# An ATPase-binding minibinder: the loop and helix 2 interface

The target is an ATPase from Bacteria, and the binder is a designed minibinder of 87 residues.

Target sequence: MATTSDTSVRREVVVNAPVERAFAVFTERFDTWWPRDFQIAERPAQVFVMEPRAGGRWYERAADGTECEWGEVLAWEPPSRLLLAWRISASWQYDPGLLTEVDVRFTDAGDGRTRVVLEHRGLEQYGAEAGRMTGTFGSDGGWSRVLAGYAAVVSR

Starting binder sequence: GIRVVRAVIMAPLFRDSSGRARPPADLTVEIDKDSGRSRDEQVEDLIEQAIAQLRERGELTPDIDEALLRRNLRSFLAWVLDRAMAR

In silico complex, binder last:
């Protein structure tokens, strides 16, 4: 499905796994597929974490225990839906007043496969930087790359 | 043949000594699909191209964590290479 706005990015993949596994790999195995260079903090991230519950945290942790918040889990509806707050500003800092949403939906695609649709919404919250941020997340190196890495792990 | 690839990163490559993240850089790297070198050798070449490019632009200050920068570049440029080698 093509996007119709400069304030959202929508991407999808079809993976060779049933919905329960597709959801579990996306969430419980988050650290195994998130690109290493997609860290936010200055210190090398040791682990990327998504806590498995509504109200849970979404963040990175360095070897010395220092954490950098990314946002939180807004909705946790296994196996079909995950909604995340992405609160990283255009200057690549955590801003608790910033709300953009990453909505991930998992639907049965038949034959043991799952359609995974990711939509990053609310990008107008970036104000003057909204066009640049939408372009960044929508680039080949943005969500498309992230989902390709996820799909590769799911298919193992 | 040599292929020129322009790439944009979703997250910061590094921060300066004040903690300010640098905006994602537009990197332009040259990939020789017929080089005969290993994947790892090609990735290292792309890293050096990127660093030379950043240095030429004045974007590398002495206080940058070069090990972190190289780690992030390796992760990103390996992906760039793999995409360029695929059809």
């Amino acid at each position: 499905m093509a996007t119709t706005s400069d304030t959202s990015v929508r991407r999808e993949v079809v993976v060779n796994a049933p919905v329960e596994r597709a959801f579990a790999v996306f969430t419980e195995r988050f650290d195994t597929w998130w690109p290493r260079d997609f860290q936010i903090a200055e210190r090398p991230a040791q682990v990327f974490v998504m806590e498995p519950r509504a109200g849970g945290r979404w963040y990175e942790r360095a070897a010395d225990g220092t954490e950098c918040e990314w946002g939180e889990v807004l909705a946790w509806e296994p196996p079909s839906r995950l909604l995340l707050a992405w609160r990283i500003s255009a200057s690549w800092q955590y801003d608790p007043g910033l709300l953009t949403e990453v909505d991930v939906r998992f639907t049965d695609a038949g034959d043991g496969r799952t359609r995974v649709v990711l939509e990053h919404r609310g990008l107008e919250q970036y104000g003057a930087e909204a066009g640049r941020m939408t372009g960044t997340f929508g680039s080949d190196g943005g969500w498309s790359r992230v989902l390709a890495g996820y799909a590769a792990v799911v298919s193992r | 043949g040599i292929r020129v690839v322009r790439a944009v990163i979703m997250a910061p490559l590094f921060r300066d000594s004040s903690g300010r993240a640098r905006p994602p850089a537009d990197l332009t790297v040259e990939i020789d699909k017929d080089s005969g070198r290993s994947r790892d050798e090609q990735v290292e070449d792309l890293i050096e191209q990127a660093i030379a490019q950043l240095r030429e632009r004045g974007e590398l200050t002495p206080d940058i964590d070069e090990a972190l920068l190289r780690r992030n570049l390796r992760s990103f440029l390996a992906w760039v290479l793999d995409r360029a080698m695929a059809r």

Both the structures and the binding effects described here are computed predictions, not laboratory measurements.

## The N-terminal loop

The first variant combines R15->I + P23->R in the binder's N-terminal loop, and it is predicted to impair binding relative to the parent sequence, which here is the starting design. In the parent, the side chain of R15 hydrogen-bonds to the backbone of target residues I40 and W92 and lies against target E42, while P23 has no lasting contact. Isoleucine is uncharged and cannot form hydrogen bonds through its side chain, which probably costs the loop some of its hold. The variant has no reliable modelled placement, however, so its new contacts cannot be read, and the two substitutions cannot be separated. The parent sequence stays as it was.

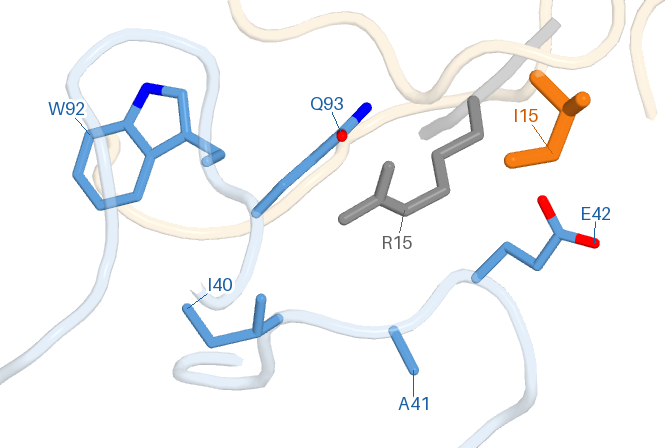
Close-up of R15->I, with the old side chain in gray, the new one in orange and target residues I40, A41, E42, W92 and Q93 in blue. Throughout, dashed lines are the polar contacts of just the one model drawn; some don't hold up in repeat predictions, and the text doesn't count them.

The next variant carries a single substitution in the same loop, A11->I, and it too ranks lower than the parent in predicted binding. A11 is a small residue resting against the aromatic ring of target F38. Isoleucine keeps the nonpolar character but adds branched bulk, which may fit poorly so close to F38. The model does not place this variant with confidence, so that reading remains an inference. The parent sequence is again retained, with alanine at position 11.

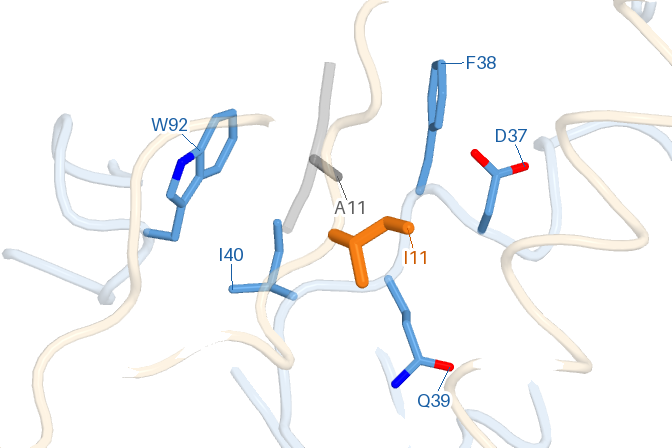
Close-up of A11->I, the variant laid onto the earlier design's pose, with target residues D37, F38, Q39, I40 and W92.

## Helix 2 and its neighboring loop

Attention moves to helix 2 with N72->R + W79->Q, a variant predicted to impair binding severely. In the parent, N72 sits beside target D37, and W79 covers target D140, G141 and R145 further along the helix. Glutamine is polar and lacks the broad aromatic surface of tryptophan, so lost coverage at W79 is a plausible cause. The substitutions were made together and the variant's pose is unreliable, so the share of each is unknown. Neither is carried forward.

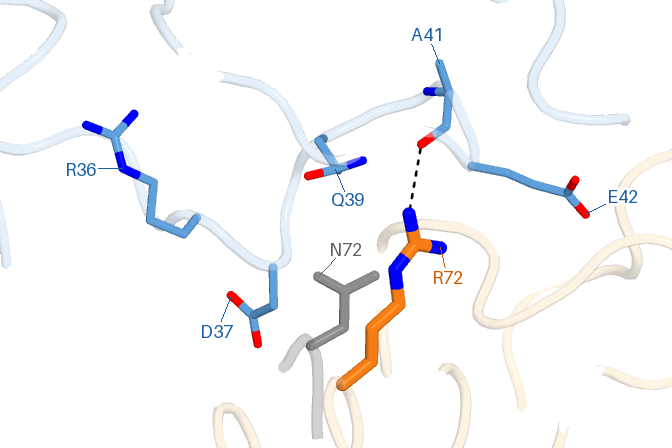
Close-up of N72->R, with target residues R36, D37, Q39, A41 and E42.

Back in the loop, A11->K + A21->P is predicted to improve binding and becomes the new parent sequence. K11 still lies against target F38, but now also reaches Q39 and W92, and its side chain hydrogen-bonds to the backbone of Q39. At position 21, alanine touched target W92, whereas proline touches S91 instead. Elsewhere, R15 gains a hydrogen bond to the backbone of S91, and S75 gains contact with R36, including a hydrogen bond to its backbone; M10 loses its contact with F137. Lysine's longer, polar side chain probably accounts for the added reach at position 11, although the gain in rank belongs to the pair.

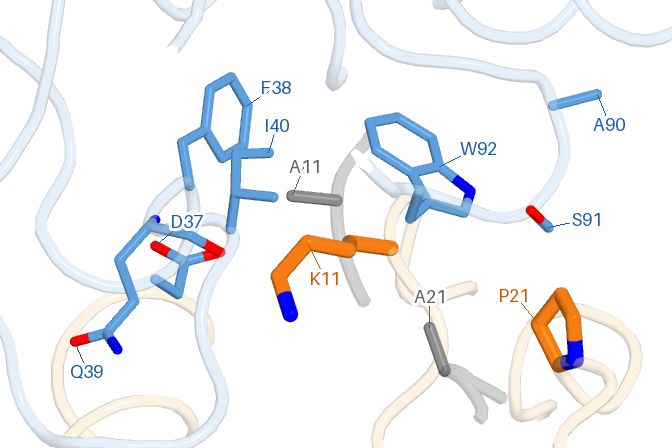
Close-up of A11->K and A21->P, with target residues D37, F38, Q39, I40, A90, S91 and W92.

With R15->L + P21->D, predicted binding stays about level with the parent. This is surprising from the contacts alone. The parent's R15 forms a salt bridge with target E42 and hydrogen-bonds to the backbone of S91 and W92, whereas L15 has only a marginal contact with E42. P21 had rested on S91, and D21 finds no stable partner. S75 also loses its packing against R36. The contacts do not explain why so much can disappear at so little predicted cost. The parent sequence keeps R15 and P21.

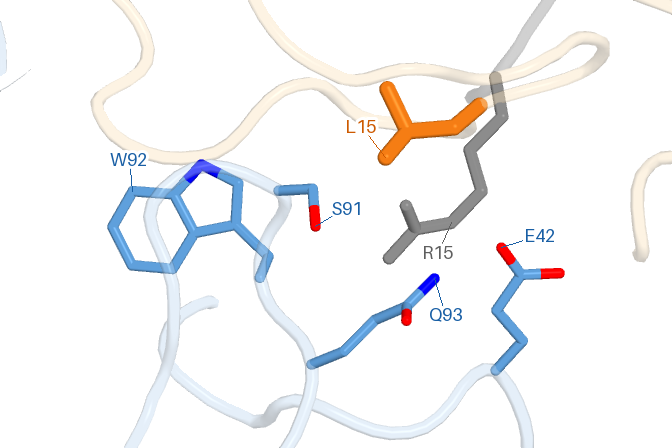
Close-up of R15->L, with target residues E42, S91, W92 and Q93.

The single substitution S75->K, in the middle of helix 2, ranks far lower than the parent in predicted binding. S75 is small but busy: its side chain hydrogen-bonds to the backbone of target R36 and D37 and to the side chains of D37 and R145, and its own backbone bonds to R145 as well. Lysine is much longer and brings a positive charge close to two target arginines, which likely disturbs this crowded site. No dependable pose is available to show where K75 would go. Serine is kept.

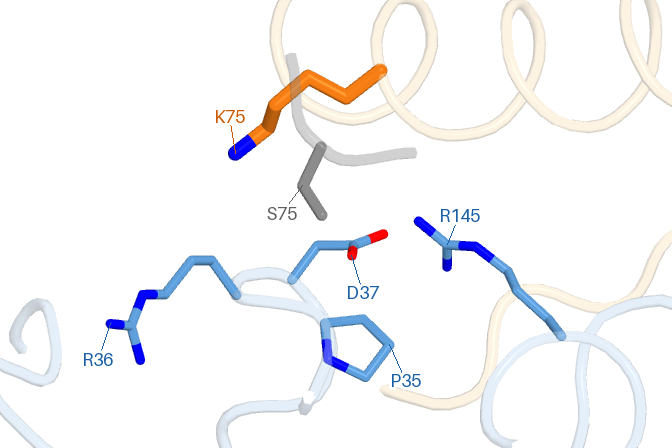
Close-up of S75->K, with target residues P35, R36, D37 and R145.

Near the start of helix 2, A67->E + R71->Y is predicted to improve binding, and both substitutions enter the parent sequence. A67 had no lasting contact with the target; E67 lies against P44. R71 hydrogen-bonded to Q39 and to the backbone of A45, but its positive charge sat close to that of target R36. Y71 keeps the bond to the A45 backbone, gives up the one to Q39, and spreads across R36, Q39, P44 and A45. Removing the like charge while adding an aromatic surface may explain part of the gain, though the pair does not show which substitution matters more. Around them, K11 gains a hydrogen bond to the backbone of D37 and L68 gains contact with R43. R15 exchanges its bond to the S91 backbone for one to I40, and P21 no longer touches S91.

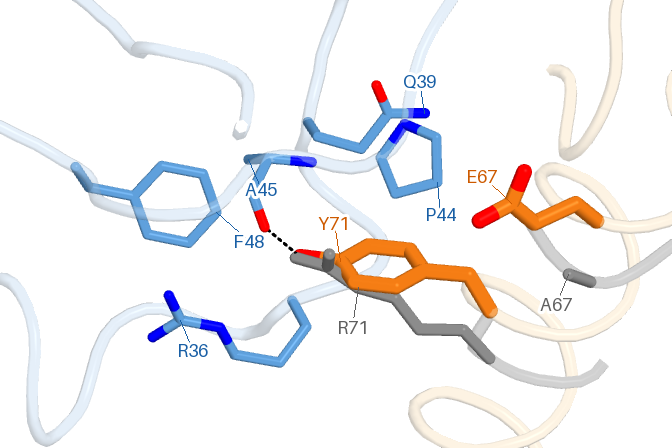
Close-up of R71->Y and A67->E, with target residues R36, Q39, P44, A45 and F48.

## The far end of helix 2 and positions off the interface

I47->V + A78->G, one substitution in helix 1 and one in helix 2, leaves predicted binding essentially unchanged. Neither original residue has a lasting contact with the target, and neither replacement acquires one. Both exchanges trim a small amount of nonpolar side chain away from the interface, which is consistent with the flat result. The parent sequence is not altered.

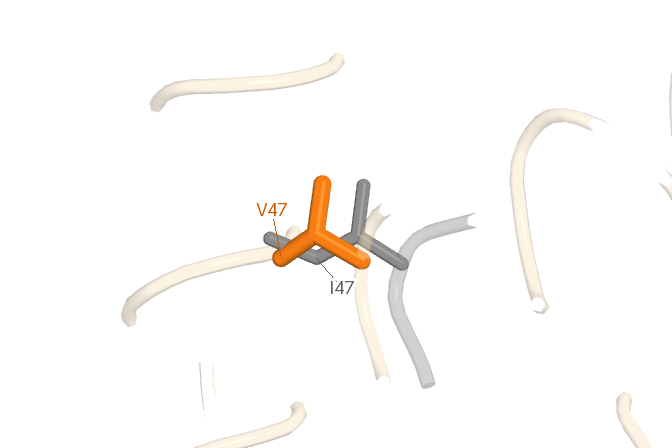
Close-up of I47->V, with no target residue close enough to be drawn.

At the far end of helix 2, R83->E is predicted to impair binding by a wide margin. R83 forms a salt bridge with target D140. Glutamate reverses the charge and has no stable contact, and repulsion between two negative side chains is the likely reason. The modelled changes extend further: E67 loses its contact with P44, and N72 loses both its hydrogen bond to Q39 and its packing there, while P21 regains S91. Because this is a single substitution, the large predicted loss can be assigned to position 83. Arginine remains in the parent sequence.

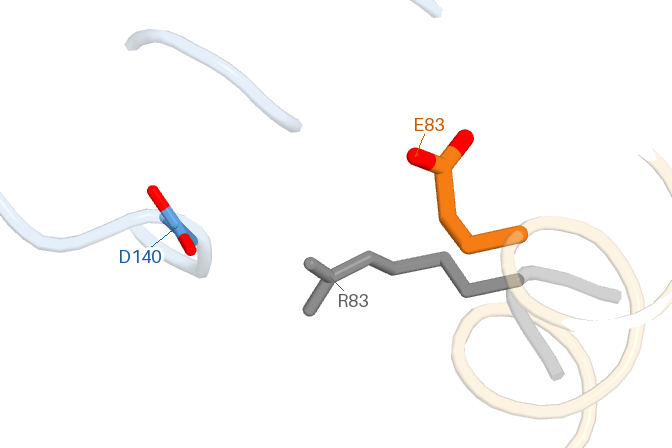
Close-up of R83->E, with target residue D140.

R87->Q, at the binder's C-terminal end, makes little difference to predicted binding. Here, too, an arginine loses its positive charge, but R87 has no lasting contact with the target, and Q87 has none either. The contrast with position 83 suggests that a charge matters where it has a partner. The parent sequence keeps R87.

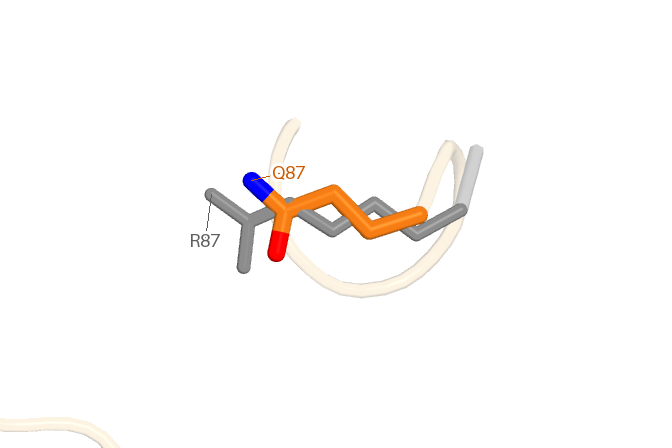
Close-up of R87->Q, with no target residue close enough to be drawn.

The variant L13->I + R83->H joins a loop position to the far end of helix 2, and it ranks far below the parent in predicted binding. L13 only grazes target D37, whereas R83 holds the salt bridge with D140. Histidine is shorter than arginine and less reliably charged, so a weakened partnership with D140 is a reasonable inference. The pose of the variant is uncertain, and the part played by L13->I is not isolated. Both original residues stay.

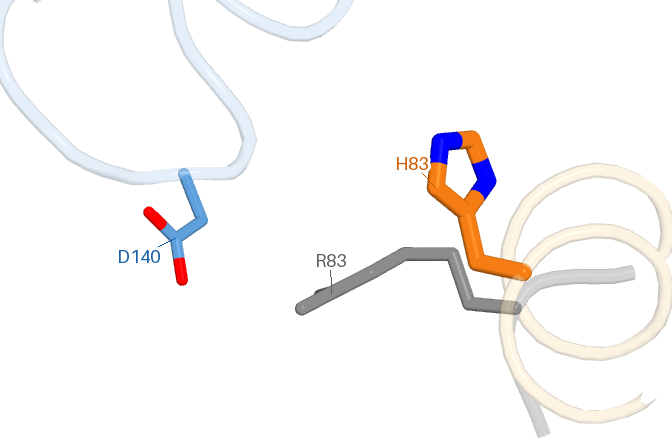
Close-up of R83->H, with target residue D140.

K33->R, in a loop away from the target, gives a predicted result much like that of the parent. The exchange preserves the positive charge, and neither K33 nor R33 makes a lasting contact. Nothing at the interface would be expected to respond, and the parent sequence continues with lysine.

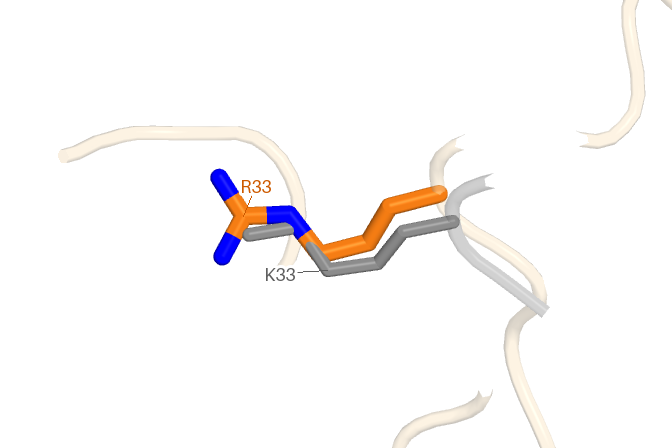
Close-up of K33->R, with no target residue close enough to be drawn.

A78->G now appears alone, and predicted binding again barely moves. Alanine and glycine differ by one small methyl group, and neither has a stable target contact at this position. The result agrees with the earlier pairing with I47->V. A78 is retained.

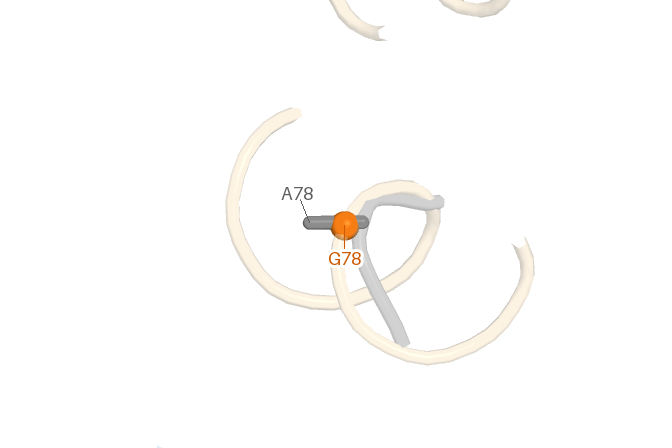
Close-up of A78->G, with no target residue close enough to be drawn.

## The helix 2 face and the loop beside it

Two contact residues of helix 2 change in L68->V + W79->E, which is predicted to impair binding severely. L68 lies against target E42, R43 and P44, and W79 covers D140, G141 and R145. Glutamate removes the aromatic surface and places a negative charge near D140, an unfavorable exchange by simple chemistry. Valine is also smaller than leucine, and without a trustworthy pose the two effects cannot be divided. The parent sequence is unchanged.

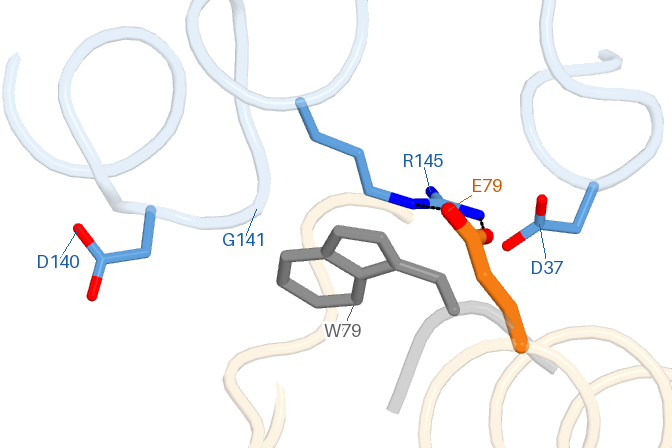
Close-up of W79->E, with target residues D37, D140, G141 and R145.

Y71->K tests position 71 by itself, and the variant ranks far lower than the parent in predicted binding. Y71 spans target R36, Q39, P44 and A45 and hydrogen-bonds to the backbone of A45. Lysine has no aromatic ring and returns a positive charge to the neighborhood of R36, which probably explains the loss. The model gives no secure placement for K71, so its actual contacts are unknown. Tyrosine stays.

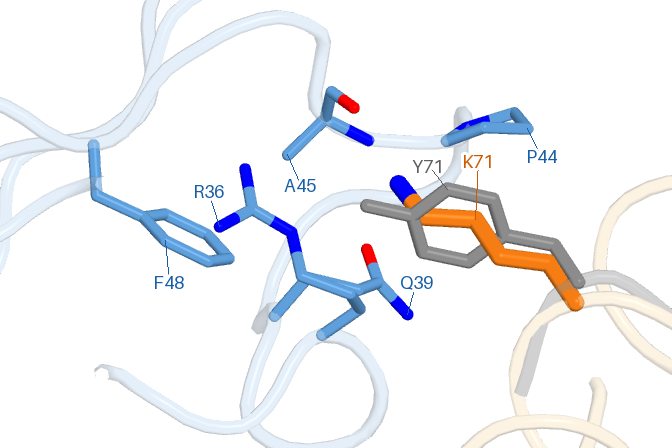
Close-up of Y71->K, the variant laid onto the earlier design's pose, with target residues R36, Q39, P44, A45 and F48.

For S18->W + F76->L, a loop position paired with one in helix 2, the prediction is a large impairment of binding. S18 has a slight contact with target E42, and W18 has no lasting one despite its size. F76 lies against D37, while L76 only grazes D37 and R145. R15 gains a salt bridge with E42 but loses its bond to the I40 backbone; E67 loses P44, and N72 loses its hydrogen bond to Q39. Leucine's smaller, non-aromatic side chain may cover D37 less well, but the variant does not isolate that effect. Both substitutions are dropped.

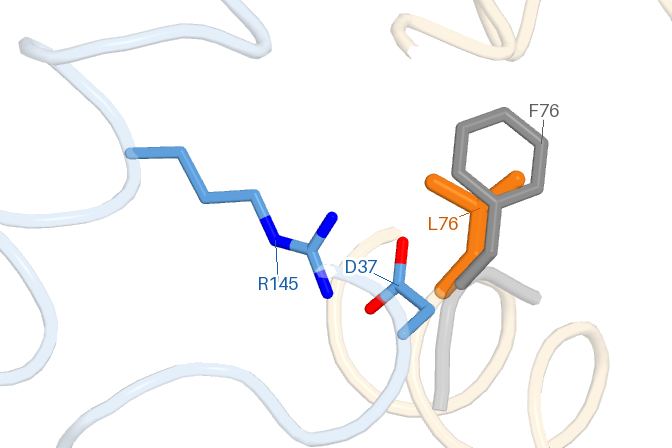
Close-up of F76->L, with target residues D37 and R145.

I9->P, in the N-terminal loop just before M10, is predicted to improve binding, and proline enters the parent sequence. Neither I9 nor P9 has a lasting contact with the target, so the contacts do not explain the gain.

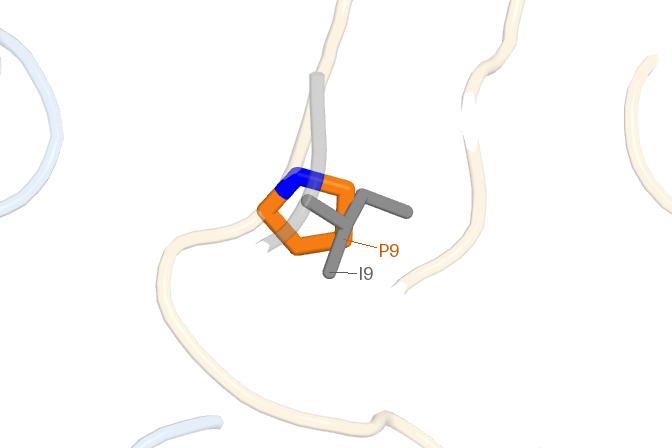
Close-up of I9->P, with no target residue close enough to be drawn.

M10->R + F76->V changes the loop and helix 2 together, and it is predicted to impair binding strongly. M10 is a nonpolar residue lying against target F38, W92, T136, G141 and G142, and F76 again rests on D37. Arginine puts a charge beside F38 and W92, and valine is much smaller than phenylalanine; either could contribute. The pose is not reliable enough to apportion the loss, and the parent sequence keeps M10 and F76.

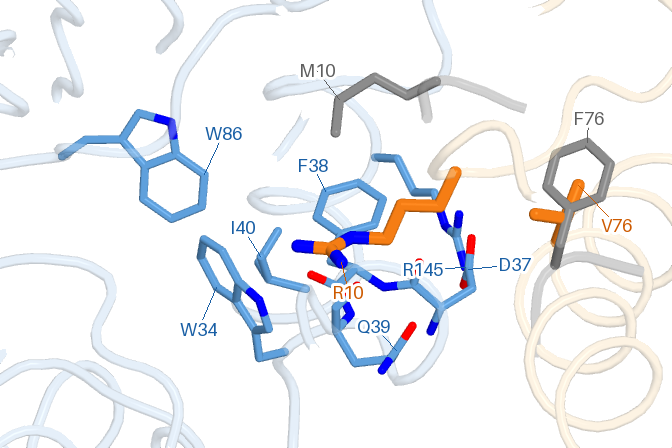
Close-up of M10->R and F76->V, the variant laid onto the earlier design's pose, with target residues W34, D37, F38, Q39, I40, W86 and R145.

The best-ranked design overall is therefore the parent sequence carrying I9->P, A11->K, A21->P, A67->E and R71->Y. It ranks far higher than the starting design in predicted binding, and its modelled interface is confident.

Final binder sequence: GIRVVRAVPMKPLFRDSSGRPRPPADLTVEIDKDSGRSRDEQVEDLIEQAIAQLRERGELTPDIDEELLRYNLRSFLAWVLDRAMAR

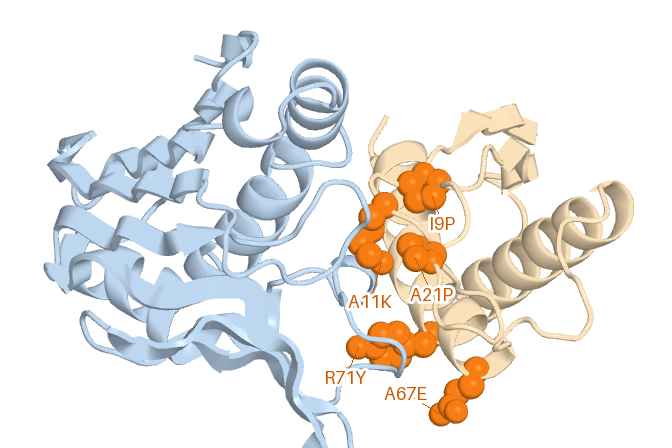
The whole final complex, with the target in pale blue, the binder in pale orange and the side chains that differ from the start as orange spheres.

## What this target wants from a binder

The predictions favor a binder that reaches this target with two elements, an N-terminal loop and one face of helix 2. The clearest lessons come from single substitutions in the helix. Position 83 favors arginine, whose positive charge pairs with target D140; glutamate is strongly disfavored, and histidine also fares badly, though only alongside another change. Position 75 favors a small, hydrogen-bonding serine between target R36, D37 and R145, and lysine is a poor substitute. Position 71 favors tyrosine, which covers R36 through A45 without adding a positive charge near R36.

Other helix positions carry more doubt because they changed only in pairs. Keeping a large aromatic residue at 79, beside D140, G141 and R145, and phenylalanine at 76, beside D37, is the cautious choice, since every variant altering either one ranks far lower. Leucine at 68, near P44, and asparagine at 72, near D37 and Q39, deserve similar caution. Glutamate at 67 came in with tyrosine at 71, so its own value is unproven.

In the loop, a nonpolar methionine at 10 suits the surface around F38 and W92, though its replacement was never tested alone. Position 11 appears to favor a long, polar lysine over isoleucine, with the reservation that lysine arrived together with proline at 21. Arginine at 15 makes many polar contacts, yet one paired variant with leucine there ranks about level, so it looks useful rather than indispensable.

What to avoid, on these predictions, is a charge placed next to its like and the loss of aromatic cover along helix 2. Positions without target contacts, such as 33, 78 and 87, tolerate mild changes, but the gain from proline at 9 shows that a residue can matter to the prediction without touching the target.